Q: What chemical problem does this site on the Streptomyces tetracyclin repressor-like C-terminal domain-containing protein pose?

A: Its mostly helical surface mixes greasy side chains with polar and charged ones. A binder has to cover the former without stranding the latter away from water or a partner.

Q: Here is the target: MATNWLKSLRDGISQPAIRTAVLAVTAQADHDPDSAQALVRIGQDRHASLNTLLEPSGVEIDDTEFTLLHGPVLARLFLDRGQVTDGFIDATVAQWLTTLDSSQRPGARRGR

And here is the starting minibinder, 63 residues long: MSEAEFEILEEGYEAIKEEYEKFEKKFKEKGEPSEYEYLFFADIAAFYRGVKFVYEKNKAKRQ

This is the structural model for those sequences.
């Protein structure tokens, strides 16, 4: 599930017109409140979509866990300007699952 | 937003709208989409809605 979620993100945002539109909104967010609000809404929609898919597994991802999942893909694409291979995605998910187990699952307390 | 920024936004909006409409039609016609297809459409929809919001707000200001 997390692997497919990252593959879907990579493939969607790698389309040139989609990438250009999203980056334009991102670049304007510091001086355009509507752009800043749009980024918040996009993130909330994607976060909610992921949690809906995780619900049958009894897992709910918080904001930090959400950011840690997709951050490496966005950094590779936009900052490093590198290729996001399936191998990179697999490694990212493996590391993410490790952080999920060690930081926020000391009991059943985190079930939001 | 500058005129140059708006032109980039408008071009991006028109392109993402076209992609969204293609996938919306395809997704609606498909009986049971795969996990990947569902997630891909959900991402496109989220990006489309956000870009549309900014585009419409800025277009109104320029009229």
């Amino acid at each position: 599930m997390a692997t497919n979620w990252l593959k879907s993100l990579r493939d969607g945002i790698s389309q040139p017109a989609i990438r250009t539109a999203v980056l334009a909104v991102t670049a304007q967010a510091d001086h355009d409140p509507d752009s800043a609000q749009a980024l918040v809404r996009i993130g909330q929609d994607r976060h909610a979509s992921l949690n809906t898919l995780l619900e049958p597994s009894g897992v709910e991802i918080d904001d930090t866990e959400f950011t840690l999942l997709h951050g490496p893909v966005l950094a590779r694409l936009f900052l490093d300007r590198g290729q996001v291979t399936d191998g990179f995605i697999d490694a990212t998910v493996a590391q993410w699952l490790t952080t999920l187990d060690s930081s926020q699952r000391p009991g059943a307390r985190r079930g939001r | 937003m500058s005129e140059a920024e708006f032109e980039i936004l408008e071009e991006g909006y028109e392109a993402i709208k076209e992609e969204y409409e293609k996938f919306e039609k395809k997704f609606k016609e498909k009986g049971e989409p795969s996990e990947y297809e569902y997630l891909f459409f959900a991402d496109i929809a989220a990006f489309y809605r956000g870009v549309k919001f900014v585009y419409e707000k800025n277009k109104a200001k320029r009229q």

How should I read your answers?

A: Every structure and outcome here is a computed prediction, and none is a measurement. Each step is compared with the parent sequence, the best design up to that point.

Q: Is the interaction with the target likely to be reinforced by V51M?

A: No, it is likely left as is. Val51, on the binder's second helix, rests against the target's Ala21, and the longer methionine also reaches Val22 and Val25. Elsewhere, hydrogen bonds to the target's Ser8 and Leu9 disappear, which may offset the extra packing. Valine stays.

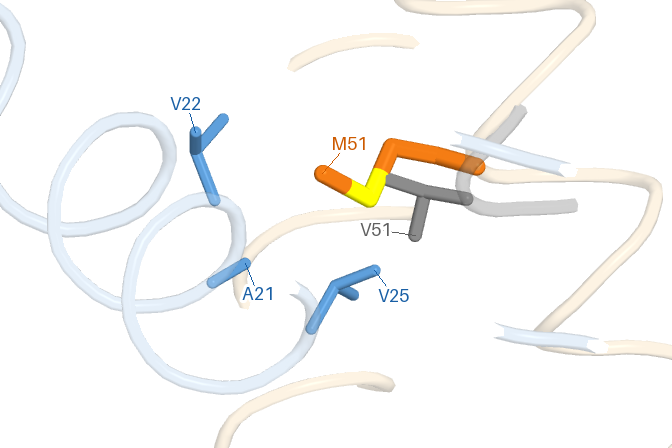
V51M beside target Ala21, Val22 and Val25, with the old side chain gray, the new one orange and target residues blue. Only one of the repeated predictions is pictured each time, with dashes for its possible hydrogen bonds; the discussion ignores those that don't recur across predictions.

Q: Does binding get worse or better with the V54H and N58H variant?

A: Much worse, most likely. In the parent sequence, Val54 lies against the target's Val25 and Asn58 grazes its Asp32. With both histidines, the binder cannot be placed reliably on the target, so no new contacts explain the loss. Neither substitution is kept.

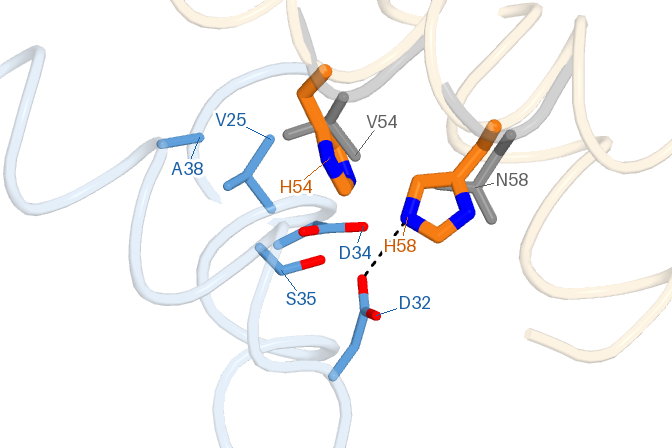
V54H and N58H with target Val25, Asp32, Asp34, Ser35 and Ala38.

Q: How would binding shift if the binder took on K57N?

A: It would probably not shift. Lys57, late in the second helix, leans on the target's Asp34. Asparagine keeps that contact and adds a hydrogen bond, but gives up a positive charge beside an acid, perhaps an even trade. Lysine stays.

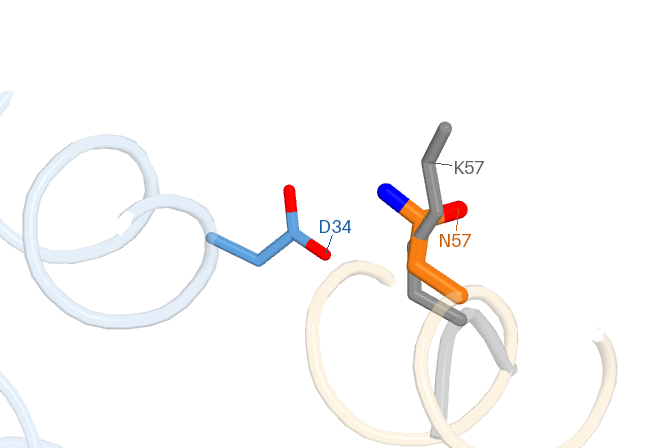
K57N beside target Asp34.

Q: Say we engineer G12I and A15G into the binder. Gain, loss, or no real change?

A: A predicted gain. On the first helix, Gly12 offers the target almost nothing, whereas isoleucine lays a branched hydrocarbon against the target's Thr20 and Ala21. Removing the methyl of Ala15 loosens contact with the target's Ala17. The new packing is the plausible cause, though the substitutions are not tested apart. Both enter the parent sequence.

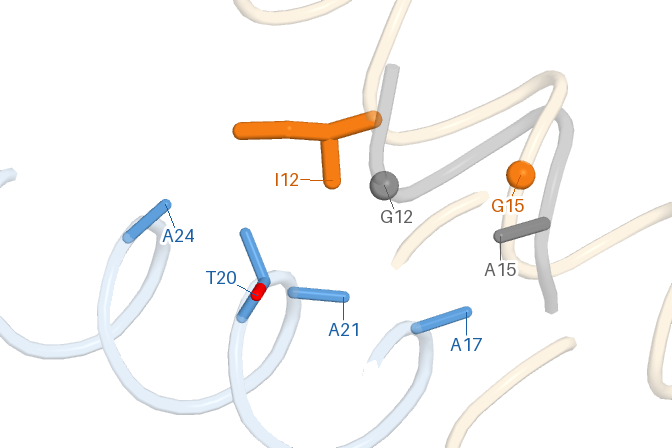
G12I and A15G with target Ala17, Thr20, Ala21 and Ala24.

Q: Is binding worse or better with N58Q?

A: Better, by prediction. Asn58 only brushes the target's Asp32 and Asp34, while glutamine hydrogen-bonds to both. One more methylene apparently brings the same amide within reach of the acids. Gln58 is carried forward.

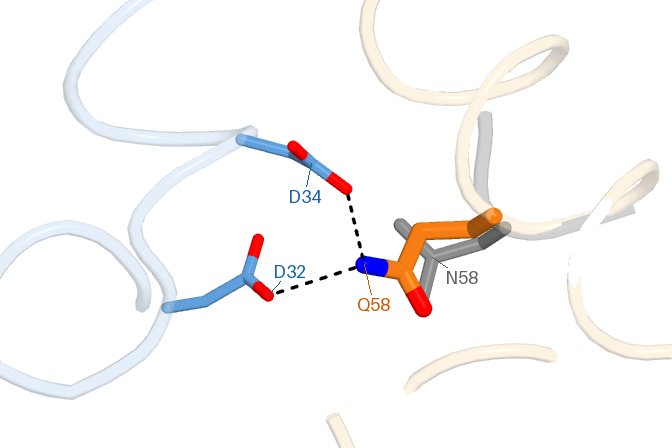
N58Q beside target Asp32 and Asp34.

Q: Say whether Y36D with A46R raises binding.

A: It doesn't; it lowers predicted binding sharply. Tyr36, early in the second helix, covers the target's Lys7, Ser8 and Asp11, with hydrogen bonds to the latter two. The short aspartate loses nearly all of this. Arg46 makes more contact than the binder's alanine does, but puts its charge near the target's own Arg46. Lost packing and repulsion could both contribute, and the pair is dropped.

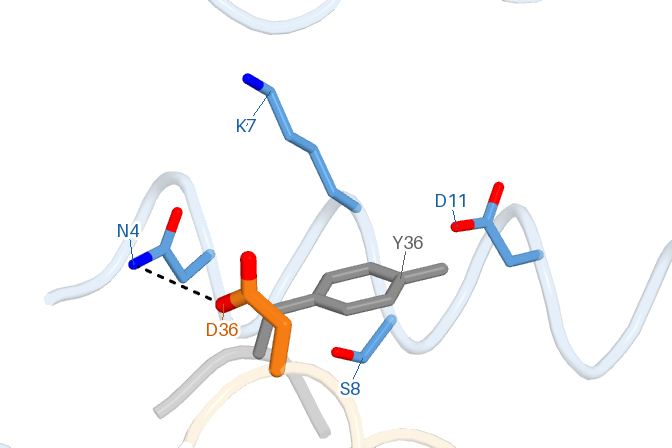
Y36D with target Asn4, Lys7, Ser8 and Asp11.

Q: Is the interaction likely to be reinforced by F40H and Q58M?

A: No, likely undermined. Phe40 lies over the target's Asp11, Gly12 and Gln15; histidine leaves the latter two and adds hydrogen bonds to Ser8. Methionine at binder position 58 cannot donate the hydrogen bonds that glutamine gives the target's Asp32 and Asp34. That is a plausible cost, although this step cannot divide the blame. Neither is kept.

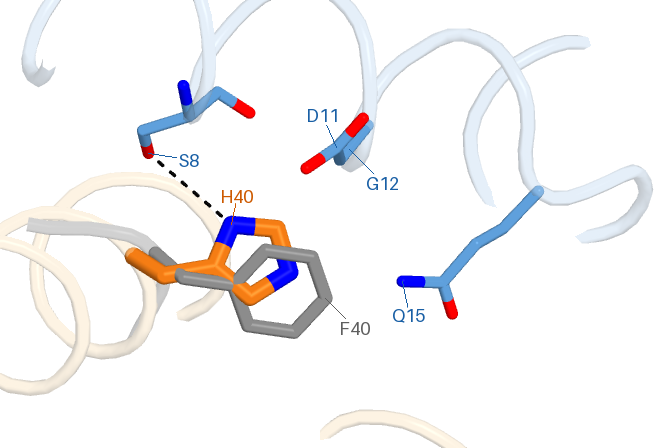
F40H with target Ser8, Asp11, Gly12 and Gln15.

Q: Can you tell me whether binding gets worse or better with M1Y and Y36S?

A: Far worse, most likely. At the binder's tip, tyrosine keeps methionine's contact with the target's Asp32 and adds Gln28 and Ser35. Ser36, however, hardly reaches the patch that Tyr36 covers. Both steps that remove this ring fare badly, suggesting that it matters, though each includes another substitution. The parent sequence stands.

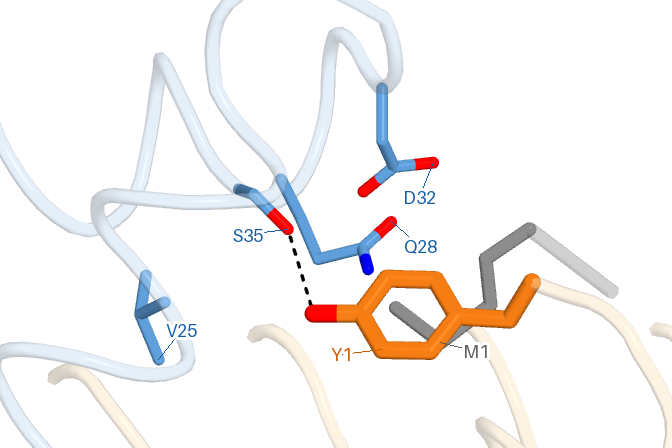
M1Y with target Val25, Gln28, Asp32 and Ser35.

Q: How would binding shift with D43N and K57R?

A: It would probably stay level. Asp43, midway along the second helix, forms a salt bridge with the target's Arg46 and a hydrogen bond to its Leu9 backbone. Neutral asparagine instead bonds to the target's Ser8 and touches Leu9. Meanwhile, the binder's Arg57 gains a salt bridge to the target's Asp34, so the changes may cancel. Neither is adopted.

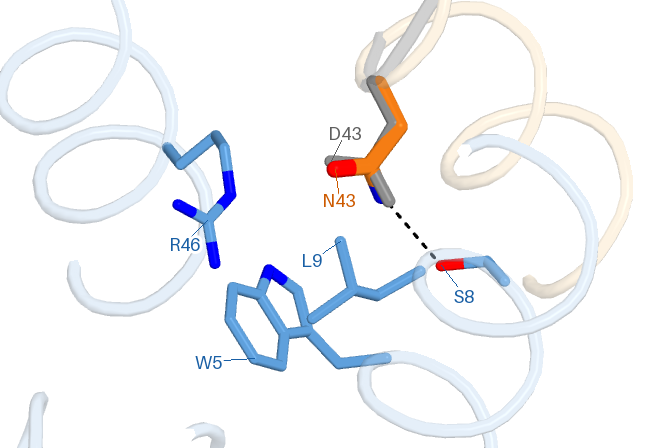
D43N with target Trp5, Ser8, Leu9 and Arg46.

Q: Say we put in D43H. Gain, loss, or no real change?

A: A computed gain. Histidine gives up the salt bridge but nestles against the target's Trp5, Ser8 and Leu9, hydrogen-bonding to Ser8 and to the backbones of the other two. A flat ring with polar nitrogens seems to suit a spot that offers both packing and hydrogen bonds. His43 joins the parent sequence.

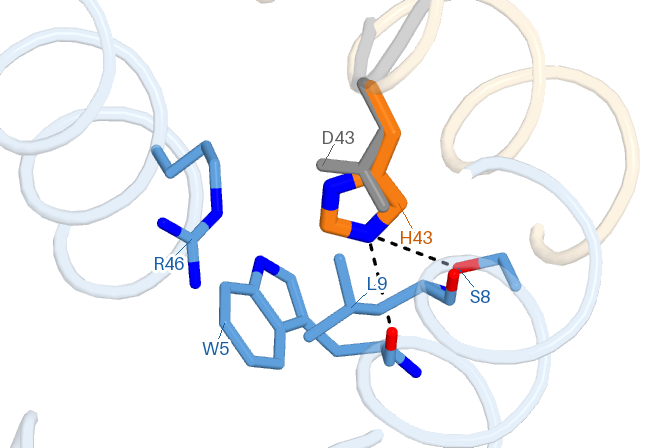
D43H with target Trp5, Ser8, Leu9 and Arg46.

Q: Is binding worse or better with F40A and F47L?

A: Much worse, as modelled. Phe47 sits among the target's Leu9, Ile13, Ile18, Val22, Ile42 and Arg46, and the smaller leucine retains only Ile18 and Val22. Ala40 abandons the target's Asp11, Gly12 and Gln15. Less buried surface probably explains the loss, with each ring's share unknown. Both phenylalanines stay.

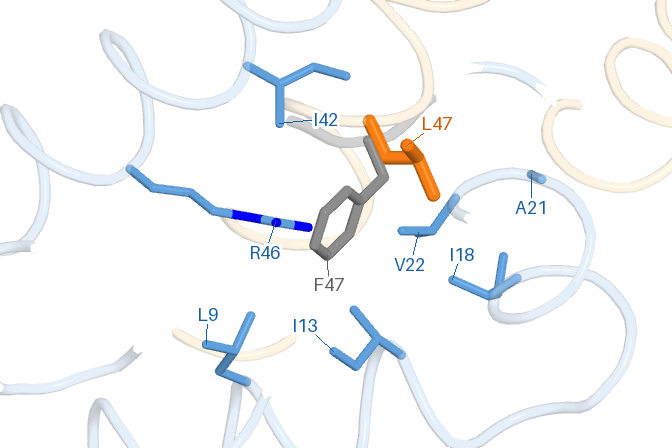
F47L with target Leu9, Ile13, Ile18, Ala21, Val22, Ile42 and Arg46.

Q: Say whether H43F with V54F raises binding.

A: It doesn't; expected binding falls steeply. Phe43 cannot make histidine's side-chain hydrogen bonds, and it leaves the target's Trp5 and Ser8 for the area around Gly12, Ile13 and Ile18. Phe54 loses valine's contact with the target's Ala38 and lies among polar Gln28, Asp32, Asp34 and Ser35. Either ring may be mismatched to its surroundings, and neither is kept.

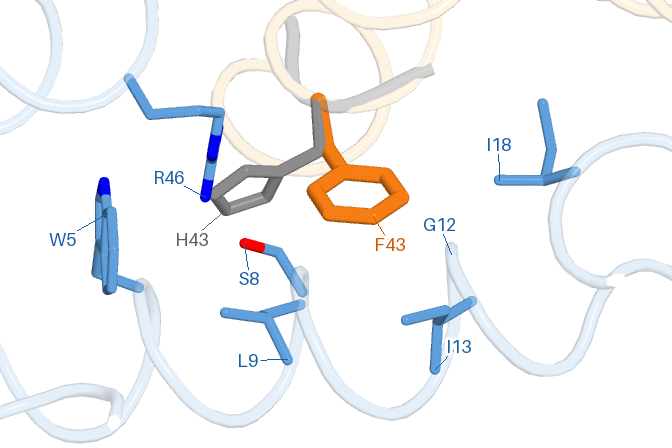
H43F with target Trp5, Ser8, Leu9, Gly12, Ile13, Ile18 and Arg46.

Q: Is the interaction likely to be reinforced by K57R alone?

A: No, likely left as is. In this parent sequence, Lys57 already forms a salt bridge with the target's Asp34, and arginine does the same job. Lysine remains.

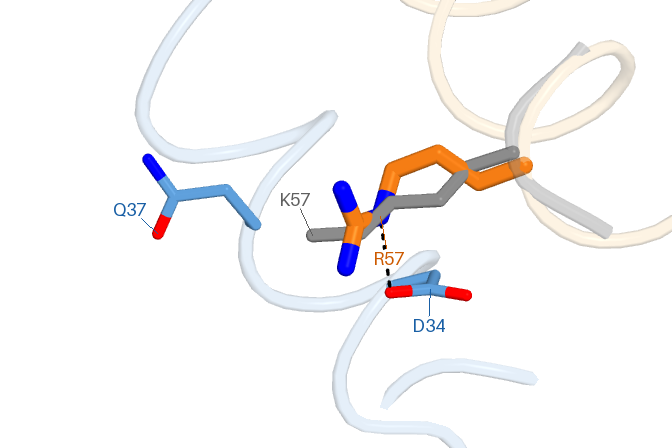
K57R beside target Asp34 and Gln37.

Q: Does binding get worse or better with the A42G and K57R variant?

A: Better, most likely. Ala42 has no consistent contact, but the backbone of Gly42 hydrogen-bonds to the target's Arg46, which now also meets the binder's His43 and Ala46. Arg57 preserves the bridge to the target's Asp34. Since K57R alone changes little, A42G seems to make the difference, by itself or with the arginine, perhaps by making room for the target's Arg46. Both are carried forward.

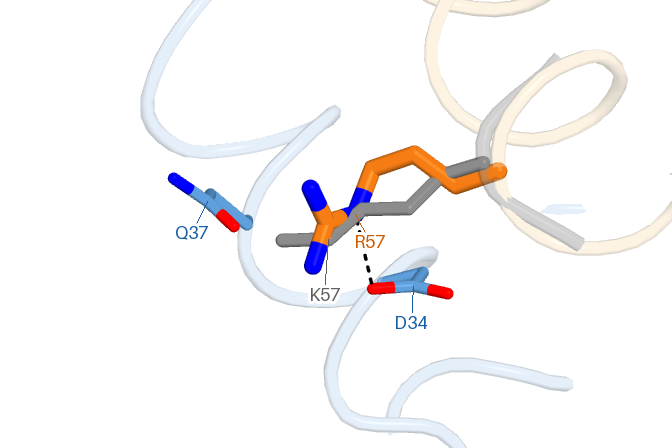
K57R with target Asp34 and Gln37.

Q: How would binding shift if the binder took on H43N and F53Y?

A: It would probably not shift. Asn43 loses histidine's hold on the target's Trp5 but still bonds to Ser8 and touches Leu9 and Arg46. Tyr53 meets the target's Gln37, Ala38 and Arg41 just as phenylalanine does. The contacts don't show why the lost bonds cost so little, but histidine appears replaceable in this setting. The parent sequence is unchanged.

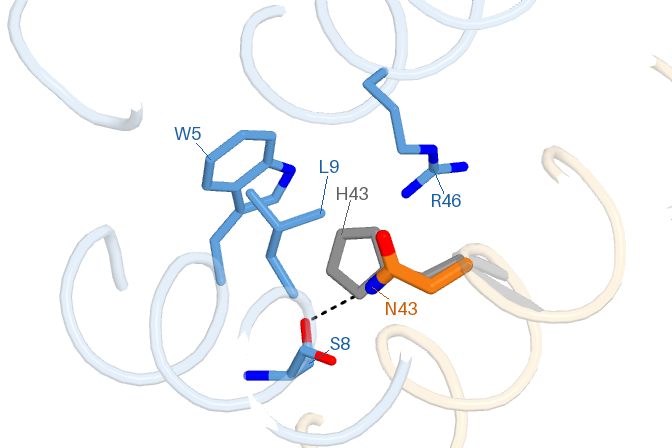
H43N with target Trp5, Ser8, Leu9 and Arg46.

Q: Say we engineer in F40H and I44N. Gain, loss, or no real change?

A: No real change is predicted. Phe40's packing disappears, as does Ile44's contact with the target's Gly12, but both new side chains hydrogen-bond to the target's Gln15, and Asn44 still touches its Ile18. Polar bonds may be compensating for lost packing. This also hints that Q58M accounts for the earlier loss alongside F40H. Neither substitution is kept.

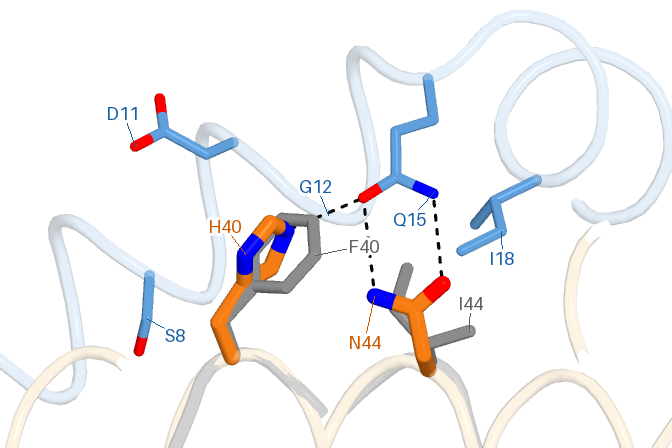
F40H and I44N with target Ser8, Asp11, Gly12, Gln15 and Ile18.

Q: Which design comes out best?

A: The one carrying G12I, A15G, A42G, D43H, K57R and N58Q. It is predicted to bind far better than the start, with a confidently modelled interface.

Its sequence is: MSEAEFEILEEIYEGIKEEYEKFEKKFKEKGEPSEYEYLFFGHIAAFYRGVKFVYERQKAKRQ

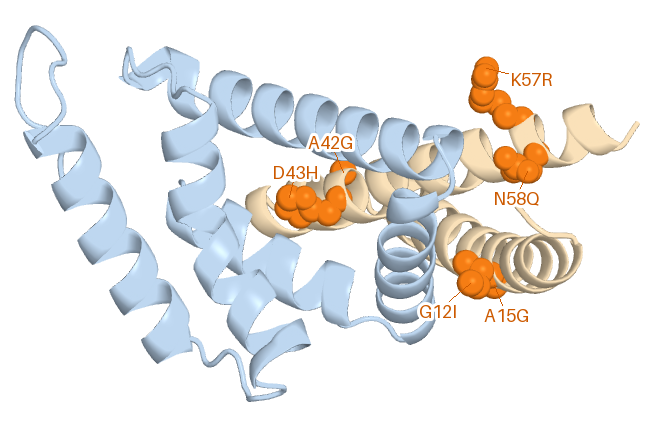
The final complex, with the target pale blue, the binder pale orange and side chains that differ from the start as orange spheres.

Q: What does this target want from a binder?

A: The predictions favor an interface carried mainly by the second helix. Aromatic Phe47 fills the hydrophobic patch, and Tyr36 covers the target's Lys7, Ser8 and Asp11. The first helix adds packing through Ile12. Support for these three comes from paired substitutions.

At binder position 43, they favor a side chain that both packs and hydrogen-bonds, with histidine best supported and asparagine tolerated, and next to it a glycine at 42. Position 40 accepts phenylalanine, or histidine when paired with Asn44. Facing the target's Asp32 and Asp34, they favor glutamine's reach at 58, while 57 accepts lysine, arginine or asparagine.

The largest predicted losses, all from pairs, advise against shrinking Tyr36, shrinking Phe40 and Phe47 together, replacing Val54 with a ring, putting phenylalanine at 43, or setting an arginine at binder position 46 against the target's Arg46.